The surface covered by this nanobody lay across a short helical stretch and the neighbouring loops of a DUF5067 domain-containing protein from Vagococcus sp. It was largely polar, with acidic residues and serines around a few nonpolar side chains.

Target sequence: VVKDSESSYDSSKRVLKSPTFELTFLSAELKKDIDGNDSWYVYANIKNLSKESITPDSIWNAYLKFSDKEKSDEALYQQVLPKKDLDGSEYKTAIDNMSKEIKPNETMKVGVFYALPKDKSIFLSVINEDMTVFHTEELSIPFK

Starting nanobody: EVQLVESGGGLVQAGGSLRLSCVASGIISKINIMAWYRQPPGNERDWVATILGDLTTFADSVKGRFTVSRDNAKNTLYLQMNSLEPEDTATYYCWDFSRLIWGQGTLVTVSS

In silico complex, binder last:
Amino acid sequence: VVKDSESSYDSSKRVLKSPTFELTFLSAELKKDIDGNDSWYVYANIKNLSKESITPDSIWNAYLKFSDKEKSDEALYQQVLPKKDLDGSEYKTAIDNMSKEIKPNETMKVGVFYALPKDKSIFLSVINEDMTVFHTEELSIPFK
Amino acid sequence: EVQLVESGGGLVQAGGSLRLSCVASGIISKINIMAWYRQPPGNERDWVATILGDLTTFADSVKGRFTVSRDNAKNTLYLQMNSLEPEDTATYYCWDFSRLIWGQGTLVTVSS
Repeated sequence: VVKDSESSYDSSKRVLKSPTFELTFLSAELKKDIDGNDSWYVYANIKNLSKESITPDSIWNAYLKFSDKEKSDEALYQQVLPKKDLDGSEYKTAIDNMSKEIKPNETMKVGVFYALPKDKSIFLSVINEDMTVFHTEELSIPFK
Repeated sequence: EVQLVESGGGLVQAGGSLRLSCVASGIISKINIMAWYRQPPGNERDWVATILGDLTTFADSVKGRFTVSRDNAKNTLYLQMNSLEPEDTATYYCWDFSRLIWGQGTLVTVSS
């Protein structure tokens, strides 16, 4: 059985709503990595609207693309913090949550680090269930 | 460590059917989003289908002809391809959105 579905994105509230989940960007911060290079951290909430468990990293990787150009084929790399820098940090729980399961009707807060592009322009592309981009916008970081 | 291995490709005449398999060395959970892609000769890799839980979606070019299913007991994702056309000729890959890994691919050739 084939099901087609429609997702939507509310730019003012930063909410991605699909038939199976709702993702809200809560905040983003500018950071430095351990080598002193520019990076940024985005914090979000995901609510599971489906009857099945889901993983945040699957949702994140399938529905969101961050890039340094409005029409880029390449996504910015997610940064993996070394264990020594992650353990004991305020980011540990949200980053660890990316690989955990969200049970039906539950929510989970997640976080991802990215390298900051040289020109500091960041574009969010939001992807529909048919794997097409339906929304692109430049992000102003930081935000709360 | 998870590895994905596709199989079931081959030569088939137009109008025929094939069933592709993607076997994981680790557990393929229904909570992971999985997908099939294909790369026609000399072209970029194109999305074919995605499965997330009970939701399946398909590229317009294959809707109504292809279906996706999984067998959790065998850690296997399937692509059933019916009413094959020469334009379906490609190397088919499975993809795990959670782990960001590809399989090695399996070649499907559809002759007219």

Residues are numbered sequentially along each chain, not by an antibody scheme. All structures and binding effects described here were predicted, and none was measured. Each variant was compared with the parent sequence, the best design up to that point.

At the start, the binder's CDR1 reached target Glu52 to Thr55 and Ser58, while its CDR3 met target Asp57, Asn61, Ala62 and Met131. Binder Thr57 in CDR2 and Trp47 in the framework covered the target loop from Glu129 to Met131.

## Positions 97 and 100

Changing phenylalanine 97 to glutamine and leucine 100 to serine, both in CDR3, sharply decreased predicted affinity. Binder Phe97 had rested against target Asn61, Ala62 and Met131, with a backbone hydrogen bond to Asn61, which Leu100 also touched. The variant could not be placed confidently. Losing so much nonpolar surface probably mattered, but the two effects were inseparable.

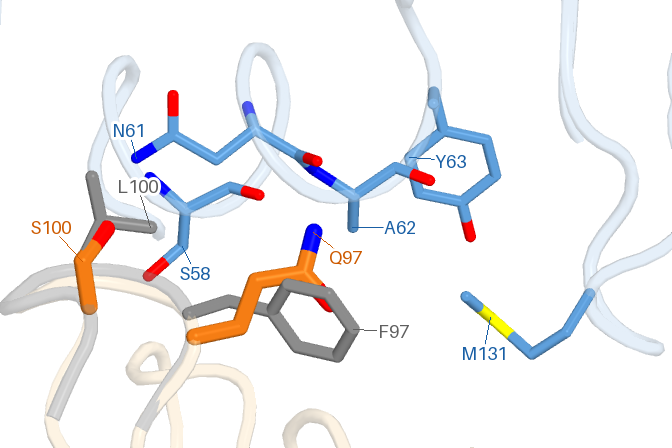
Phenylalanine 97 to glutamine and leucine 100 to serine, overlaid on the parent pose near target Asn61, Ala62 and Met131, with old side chains gray, new ones orange and target residues blue. These views use one predicted model apiece and draw its polar contacts as dashes; the text goes by what most predictions agree on, which may be fewer bonds.

## Positions 54 and 55

A CDR2 variant with aspartate 54 to tryptophan and leucine 55 to arginine ranked far worse. Binder Asp54 had only grazed target Glu52, and Leu55 had brushed target Lys3, Thr20 and Glu129. No reliable binding mode emerged. The larger side chains may not have fitted, though such faint contacts explained little.

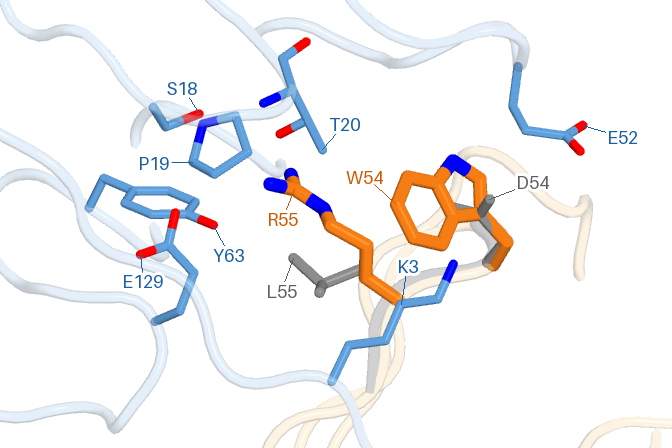
Aspartate 54 to tryptophan and leucine 55 to arginine, overlaid on the parent pose near target Thr20, Glu52 and Glu129.

## Positions 30 and 32

With lysine 30 to arginine and asparagine 32 to glycine in CDR1, predicted affinity increased, and both substitutions were carried forward. The Lys30 salt bridge to target Glu52 gave way to Arg30 lying against target Glu101. Binder residue 32 stayed marginal to target Thr55 and Ser58.

The pose shifted: binder Ile31 left target Ser53 to Thr55, while binder Ile33, Leu52 and Leu55 gained packing against target Ile59, Tyr63 and Thr20, respectively. This reseating may have supplied the gain.

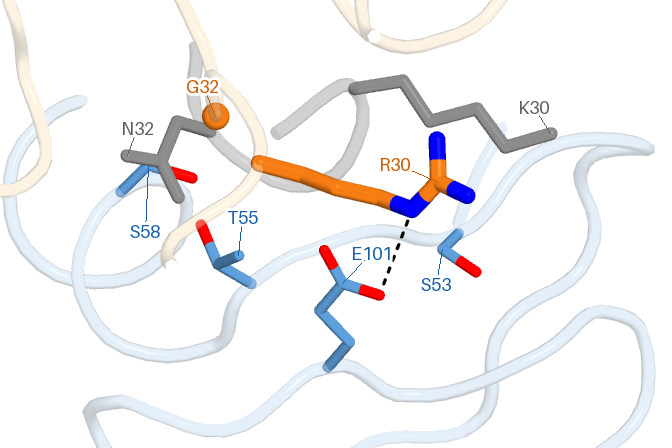
Lysine 30 to arginine and asparagine 32 to glycine, with the old binder overlaid on the new pose near target Thr55, Ser58 and Glu101.

## Position 30

Taking arginine 30 to glycine left predicted affinity essentially unchanged, so the parent sequence kept arginine. The contact with target Glu101 disappeared. Binder Ile31 regained target Ser53, and binder Leu55 lost target Glu129. The arginine side chain therefore seemed dispensable.

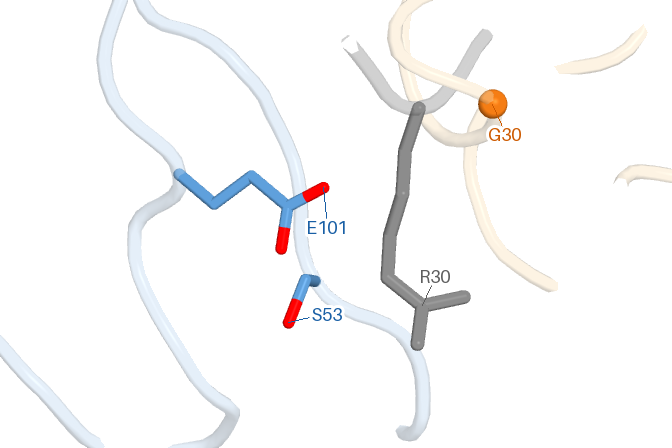
Arginine 30 to glycine beside target Ser53 and Glu101.

## Position 33

The CDR1 substitution of isoleucine 33 to leucine ranked lower. Leucine kept the backbone hydrogen bond to target Ser58 and the packing against Ala62 and Tyr63, but no longer packed against Ser58 or Ile59. Binder Thr57 also lost its hydrogen bond to the target Glu129 backbone. Isoleucine, which branches closer to the backbone, apparently fitted the helix better in this parent sequence.

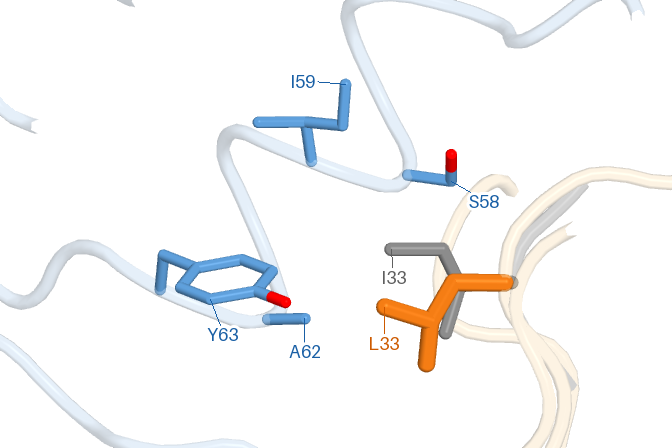
Isoleucine 33 to leucine near target Ser58, Ile59, Ala62 and Tyr63.

## Position 97

On its own, phenylalanine 97 to arginine was predicted to diminish binding greatly. The ring had lain against target Ser58, Ala62 and Met131, and without it the binder's placement became uncertain. Despite the acidic residues nearby, this patch appeared to need nonpolar cover that a flexible, charged side chain could not give.

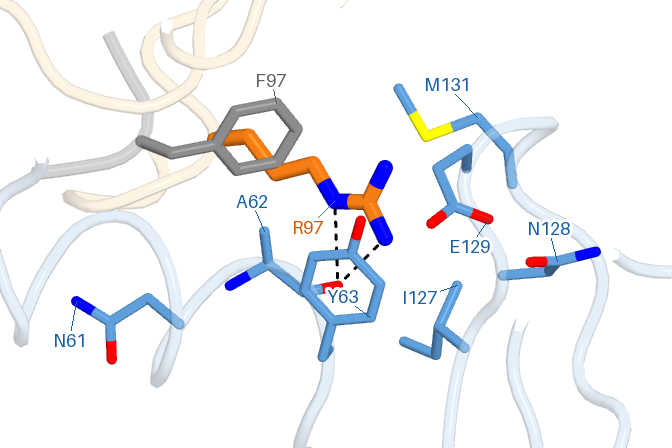
Phenylalanine 97 to arginine near target Asn61, Ala62, Glu129 and Met131.

## Position 31

Predicted affinity was higher with isoleucine 31 to glycine in CDR1, and this variant became the parent sequence. Ile31 had made no lasting contact, whereas the Gly31 backbone hydrogen-bonded to target Thr55, including its main chain. Removing the side chain plausibly let the loop come closer.

Binder Ser29 also gained a hydrogen bond to target Glu101. The improvement came even though binder Arg30 left target Glu101, binder Leu52 left target Tyr63, and binder Asp54 approached the similarly charged target Glu52.

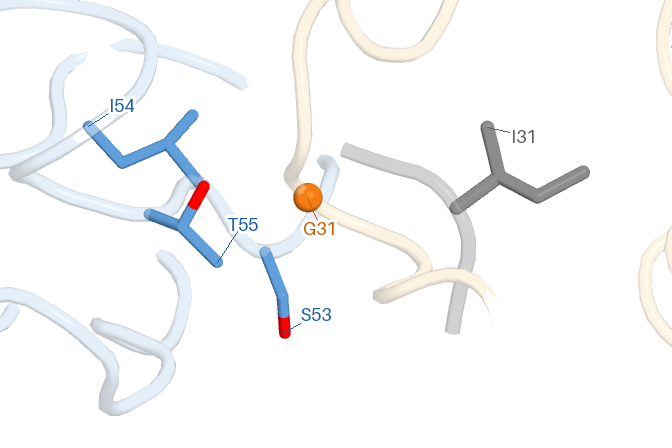
Isoleucine 31 to glycine, with the old binder overlaid on the new pose near target Ser53, Ile54 and Thr55.

## Positions 31 and 32

Combining glycine 31 to methionine with glycine 32 to arginine made the design rank much worse. Binder Met31 lay against target Glu52, Ser53 and Ile54, but the hydrogen bonds to target Thr55 were gone. Arg32 only skimmed target Thr55, Asp57, Ser58 and Ser99. In CDR3, Ser98 gained a hydrogen bond to target Ser58 as Phe97 lost its packing there. The added bulk may have disturbed both loops.

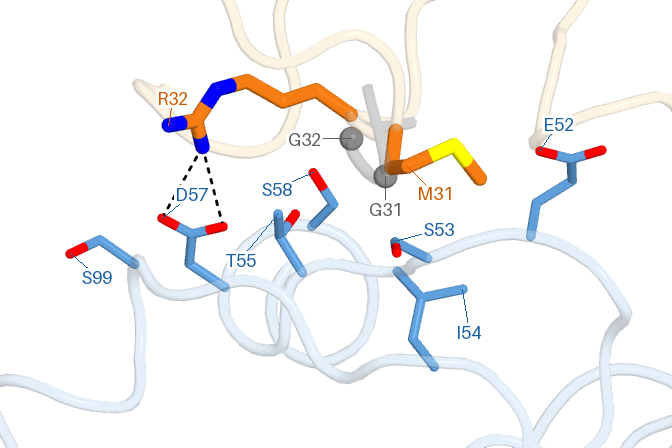
Glycine 31 to methionine and glycine 32 to arginine along target Glu52 to Thr55, Asp57 and Ser58.

## Positions 54 and 57

Predicted affinity decreased with aspartate 54 to glutamate and threonine 57 to lysine in CDR2. Binder Glu54 remained close to the negative charge of target Glu52. Lys57 still touched target Glu129, but lacked threonine's hydrogen bond to its backbone and formed no salt bridge in return. That loss was a plausible cause, although neither substitution was tested alone.

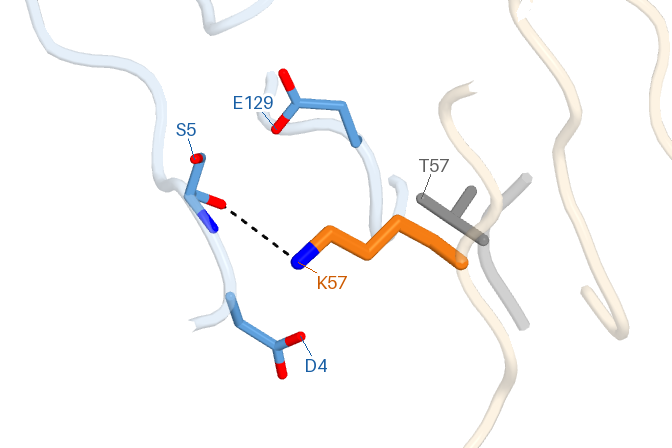
Threonine 57 to lysine near target Asp4, Ser5 and Glu129.

## Position 98

Serine 98 to asparagine, in CDR3, ranked far lower. The serine had hydrogen-bonded to target Thr55 and Asp57, while asparagine bonded to target Ser58 and, through its backbone, Asn61. Binder Phe97 lost its packing against target Ser58, and binder Ser29 its bond to target Glu101. New contact between binder Trp47 and target Glu129 did not compensate. A small hydroxyl seemed to suit this site better than a longer amide.

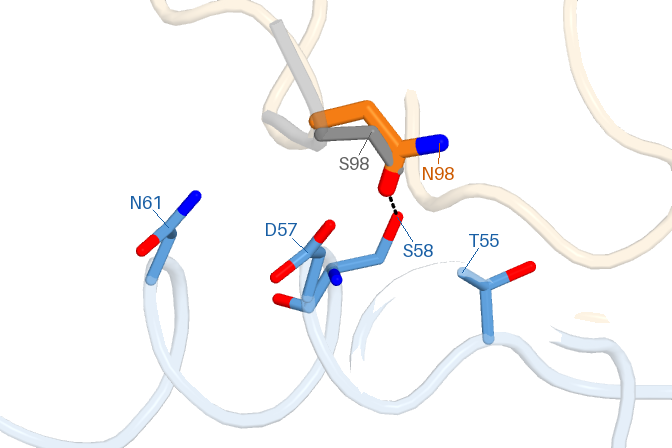
Serine 98 to asparagine among target Thr55, Asp57, Ser58 and Asn61.

## Positions 33 and 100

Predicted affinity was much lower for isoleucine 33 to glutamine together with leucine 100 to serine. Binder Ile33 had covered target Ser58 and Ile59, and Leu100 had covered target Asn61. The variant gave no dependable pose. Polar replacements probably weakened packing along the helix, but their separate costs remained unknown.

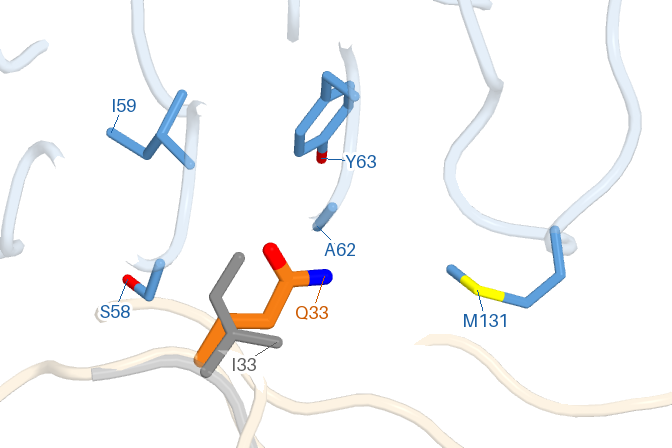
Isoleucine 33 to glutamine near target Ser58, Ile59 and Ala62.

## Position 33 revisited

In the parent sequence carrying Gly31, isoleucine 33 to leucine ranked about the same and was not retained. Leucine kept both the backbone bond and the packing at target Ser58, exchanging Ile59 for Ala62 and Tyr63. Binder Thr57 again lost its hydrogen bond, as did Ser29.

This time, however, the binder's Arg30 backbone bonded to target Thr55, binder Leu52 met target Phe21 and Ile54, and binder Asp54 moved away from target Glu52. These changes may have offset the losses, suggesting that leucine's cost depended on its surroundings.

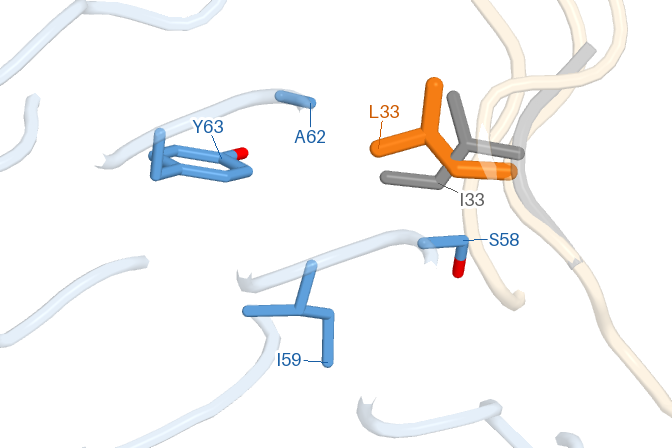
Isoleucine 33 to leucine beside target Ser58, Ile59, Ala62 and Tyr63.

## Positions 52 and 54

Together, leucine 52 to isoleucine and aspartate 54 to glutamate were predicted to boost binding, and both CDR2 substitutions entered the parent sequence. Binder Ile52 kept target Thr20 and added Glu129. Binder Glu54 escaped the nearby charge of target Glu52, packing against target Ser50 and Lys51 and hydrogen-bonding to Ser50 and the Lys51 backbone.

Binder Ile33, Thr50 and Leu55 gained target Ala62, Met131 and Pro19, respectively. Binder Ser29 lost its bond to target Glu101, and Gly31 its main-chain bond to target Thr55. Glutamate had not made these new contacts when paired with Lys57, so its longer reach probably helped only in a suitable setting.

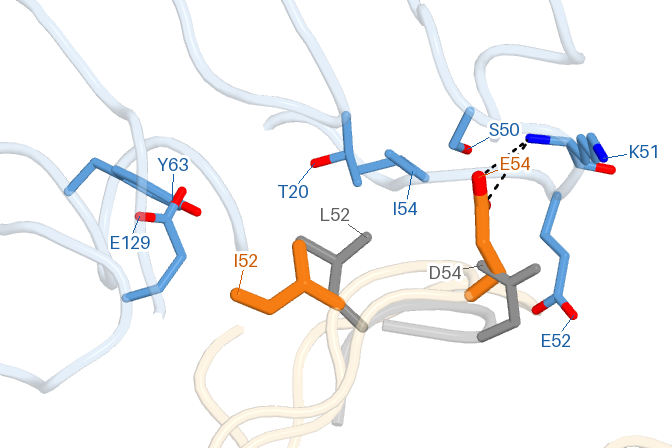
Leucine 52 to isoleucine and aspartate 54 to glutamate near target Thr20, Ser50, Lys51 and Glu129.

## Positions 29 and 31

A large decrease in predicted affinity followed serine 29 to leucine with glycine 31 to aspartate in CDR1. Binder Ser29 had been hydrogen-bonded to the target Ser99 backbone, whereas leucine found no stable partner. Asp31 restored the main-chain bond to target Thr55 and touched Ser53 and Glu101, but placed its charge beside that glutamate. Repulsion, the lost serine bond, or both could have been responsible.

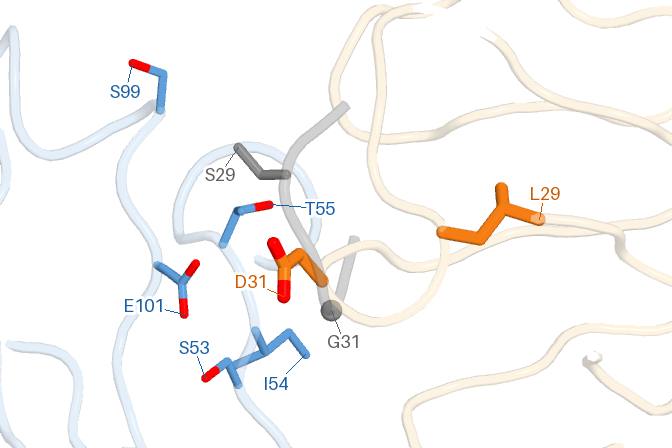
Serine 29 to leucine and glycine 31 to aspartate near target Ser53, Thr55, Ser99 and Glu101.

## Position 31 revisited

Glycine 31 to leucine made no clear difference to predicted affinity, and glycine stayed. By now Gly31 only brushed target Ser53 to Thr55 and Ser58, and leucine made no persistent contact. Binder Ile52 gained target Tyr63, binder Leu55 gained target Glu129, and framework Arg70 formed a salt bridge with target Glu52. Glycine was apparently not essential in this setting.

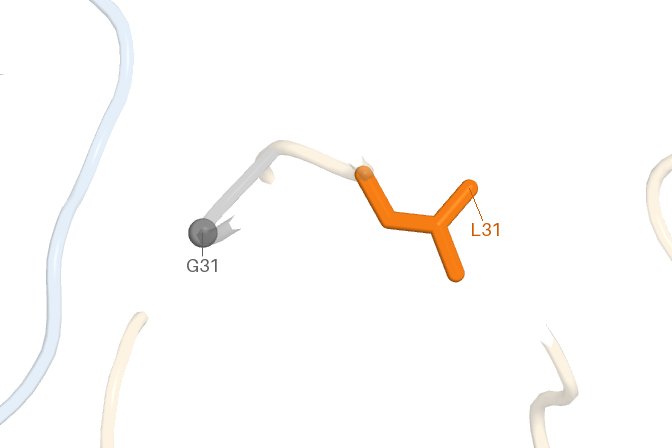
Glycine 31 to leucine, with the old binder overlaid on the new pose and no target residue near enough to draw.

## Positions 31 and 97

The variant with glycine 31 to tyrosine and phenylalanine 97 to glutamate ranked far worse. It could not be positioned with confidence. Binder Gly31 had contributed little contact, but Phe97 had covered target Ser58, Ala62 and Met131. The result matched the other replacements of that ring, although tyrosine's bulk may also have contributed.

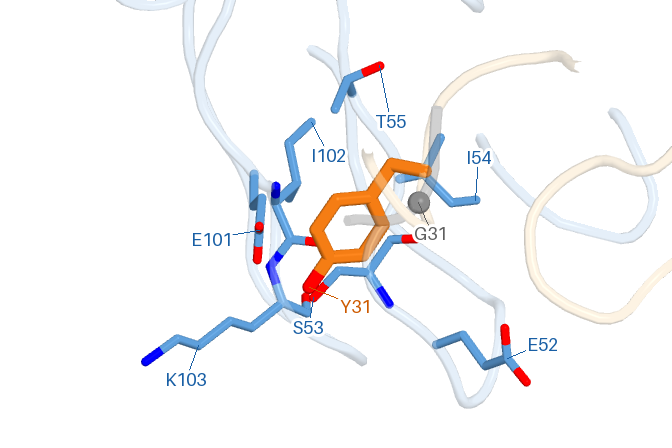
Glycine 31 to tyrosine, overlaid on the parent pose near target Glu52 to Thr55 and Glu101.

## The resulting design

The best design overall carried lysine 30 to arginine, isoleucine 31 to glycine, asparagine 32 to glycine, leucine 52 to isoleucine and aspartate 54 to glutamate. It ranked far higher than the starting nanobody, and its interface was predicted with confidence.

Final sequence: EVQLVESGGGLVQAGGSLRLSCVASGIISRGGIMAWYRQPPGNERDWVATIIGELTTFADSVKGRFTVSRDNAKNTLYLQMNSLEPEDTATYYCWDFSRLIWGQGTLVTVSS

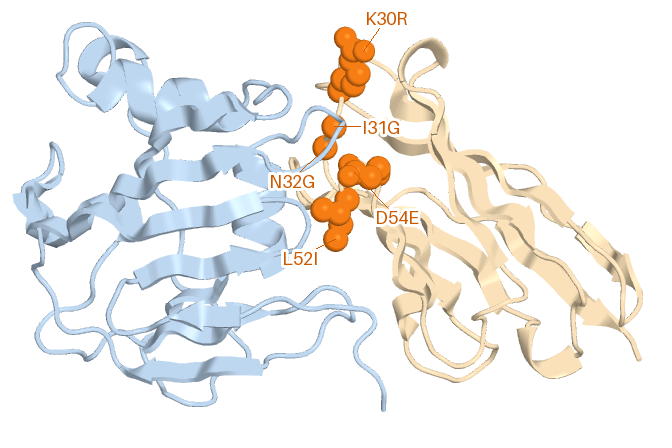
The final complex, with the target pale blue, the binder pale orange and side chains that differ from the start as orange spheres.

The predictions favored a nonpolar centre against the target helix and Met131. Binder Phe97 and Ser98 had the clearest support, the ring covering target Ala62 and Met131 and the small hydroxyl bonding to target Thr55 and Asp57. Isoleucine was the safer choice at binder position 33. Binder Leu100, Trp47 and Thr50 completed this surface, though none was tested alone.

Around that centre, the favored CDR2 placed aliphatic Ile52 and Leu55 against target Thr20, with Glu54 bonding to target Ser50 and Lys51, and Thr57 to the target Glu129 backbone. In CDR1, Ser29 and glycines at 31 and 32 fared well, although position 31 tolerated leucine and position 30 had needed no side chain when tested.

The predictions argued against polar or charged replacements for binder Phe97 and against asparagine at 98. Paired substitutions also cautioned against bulk at binder positions 31 and 32 or 54 and 55, and against an acid beside target Glu101. Although this surface was acidic, no variant that added a positive charge ranked higher.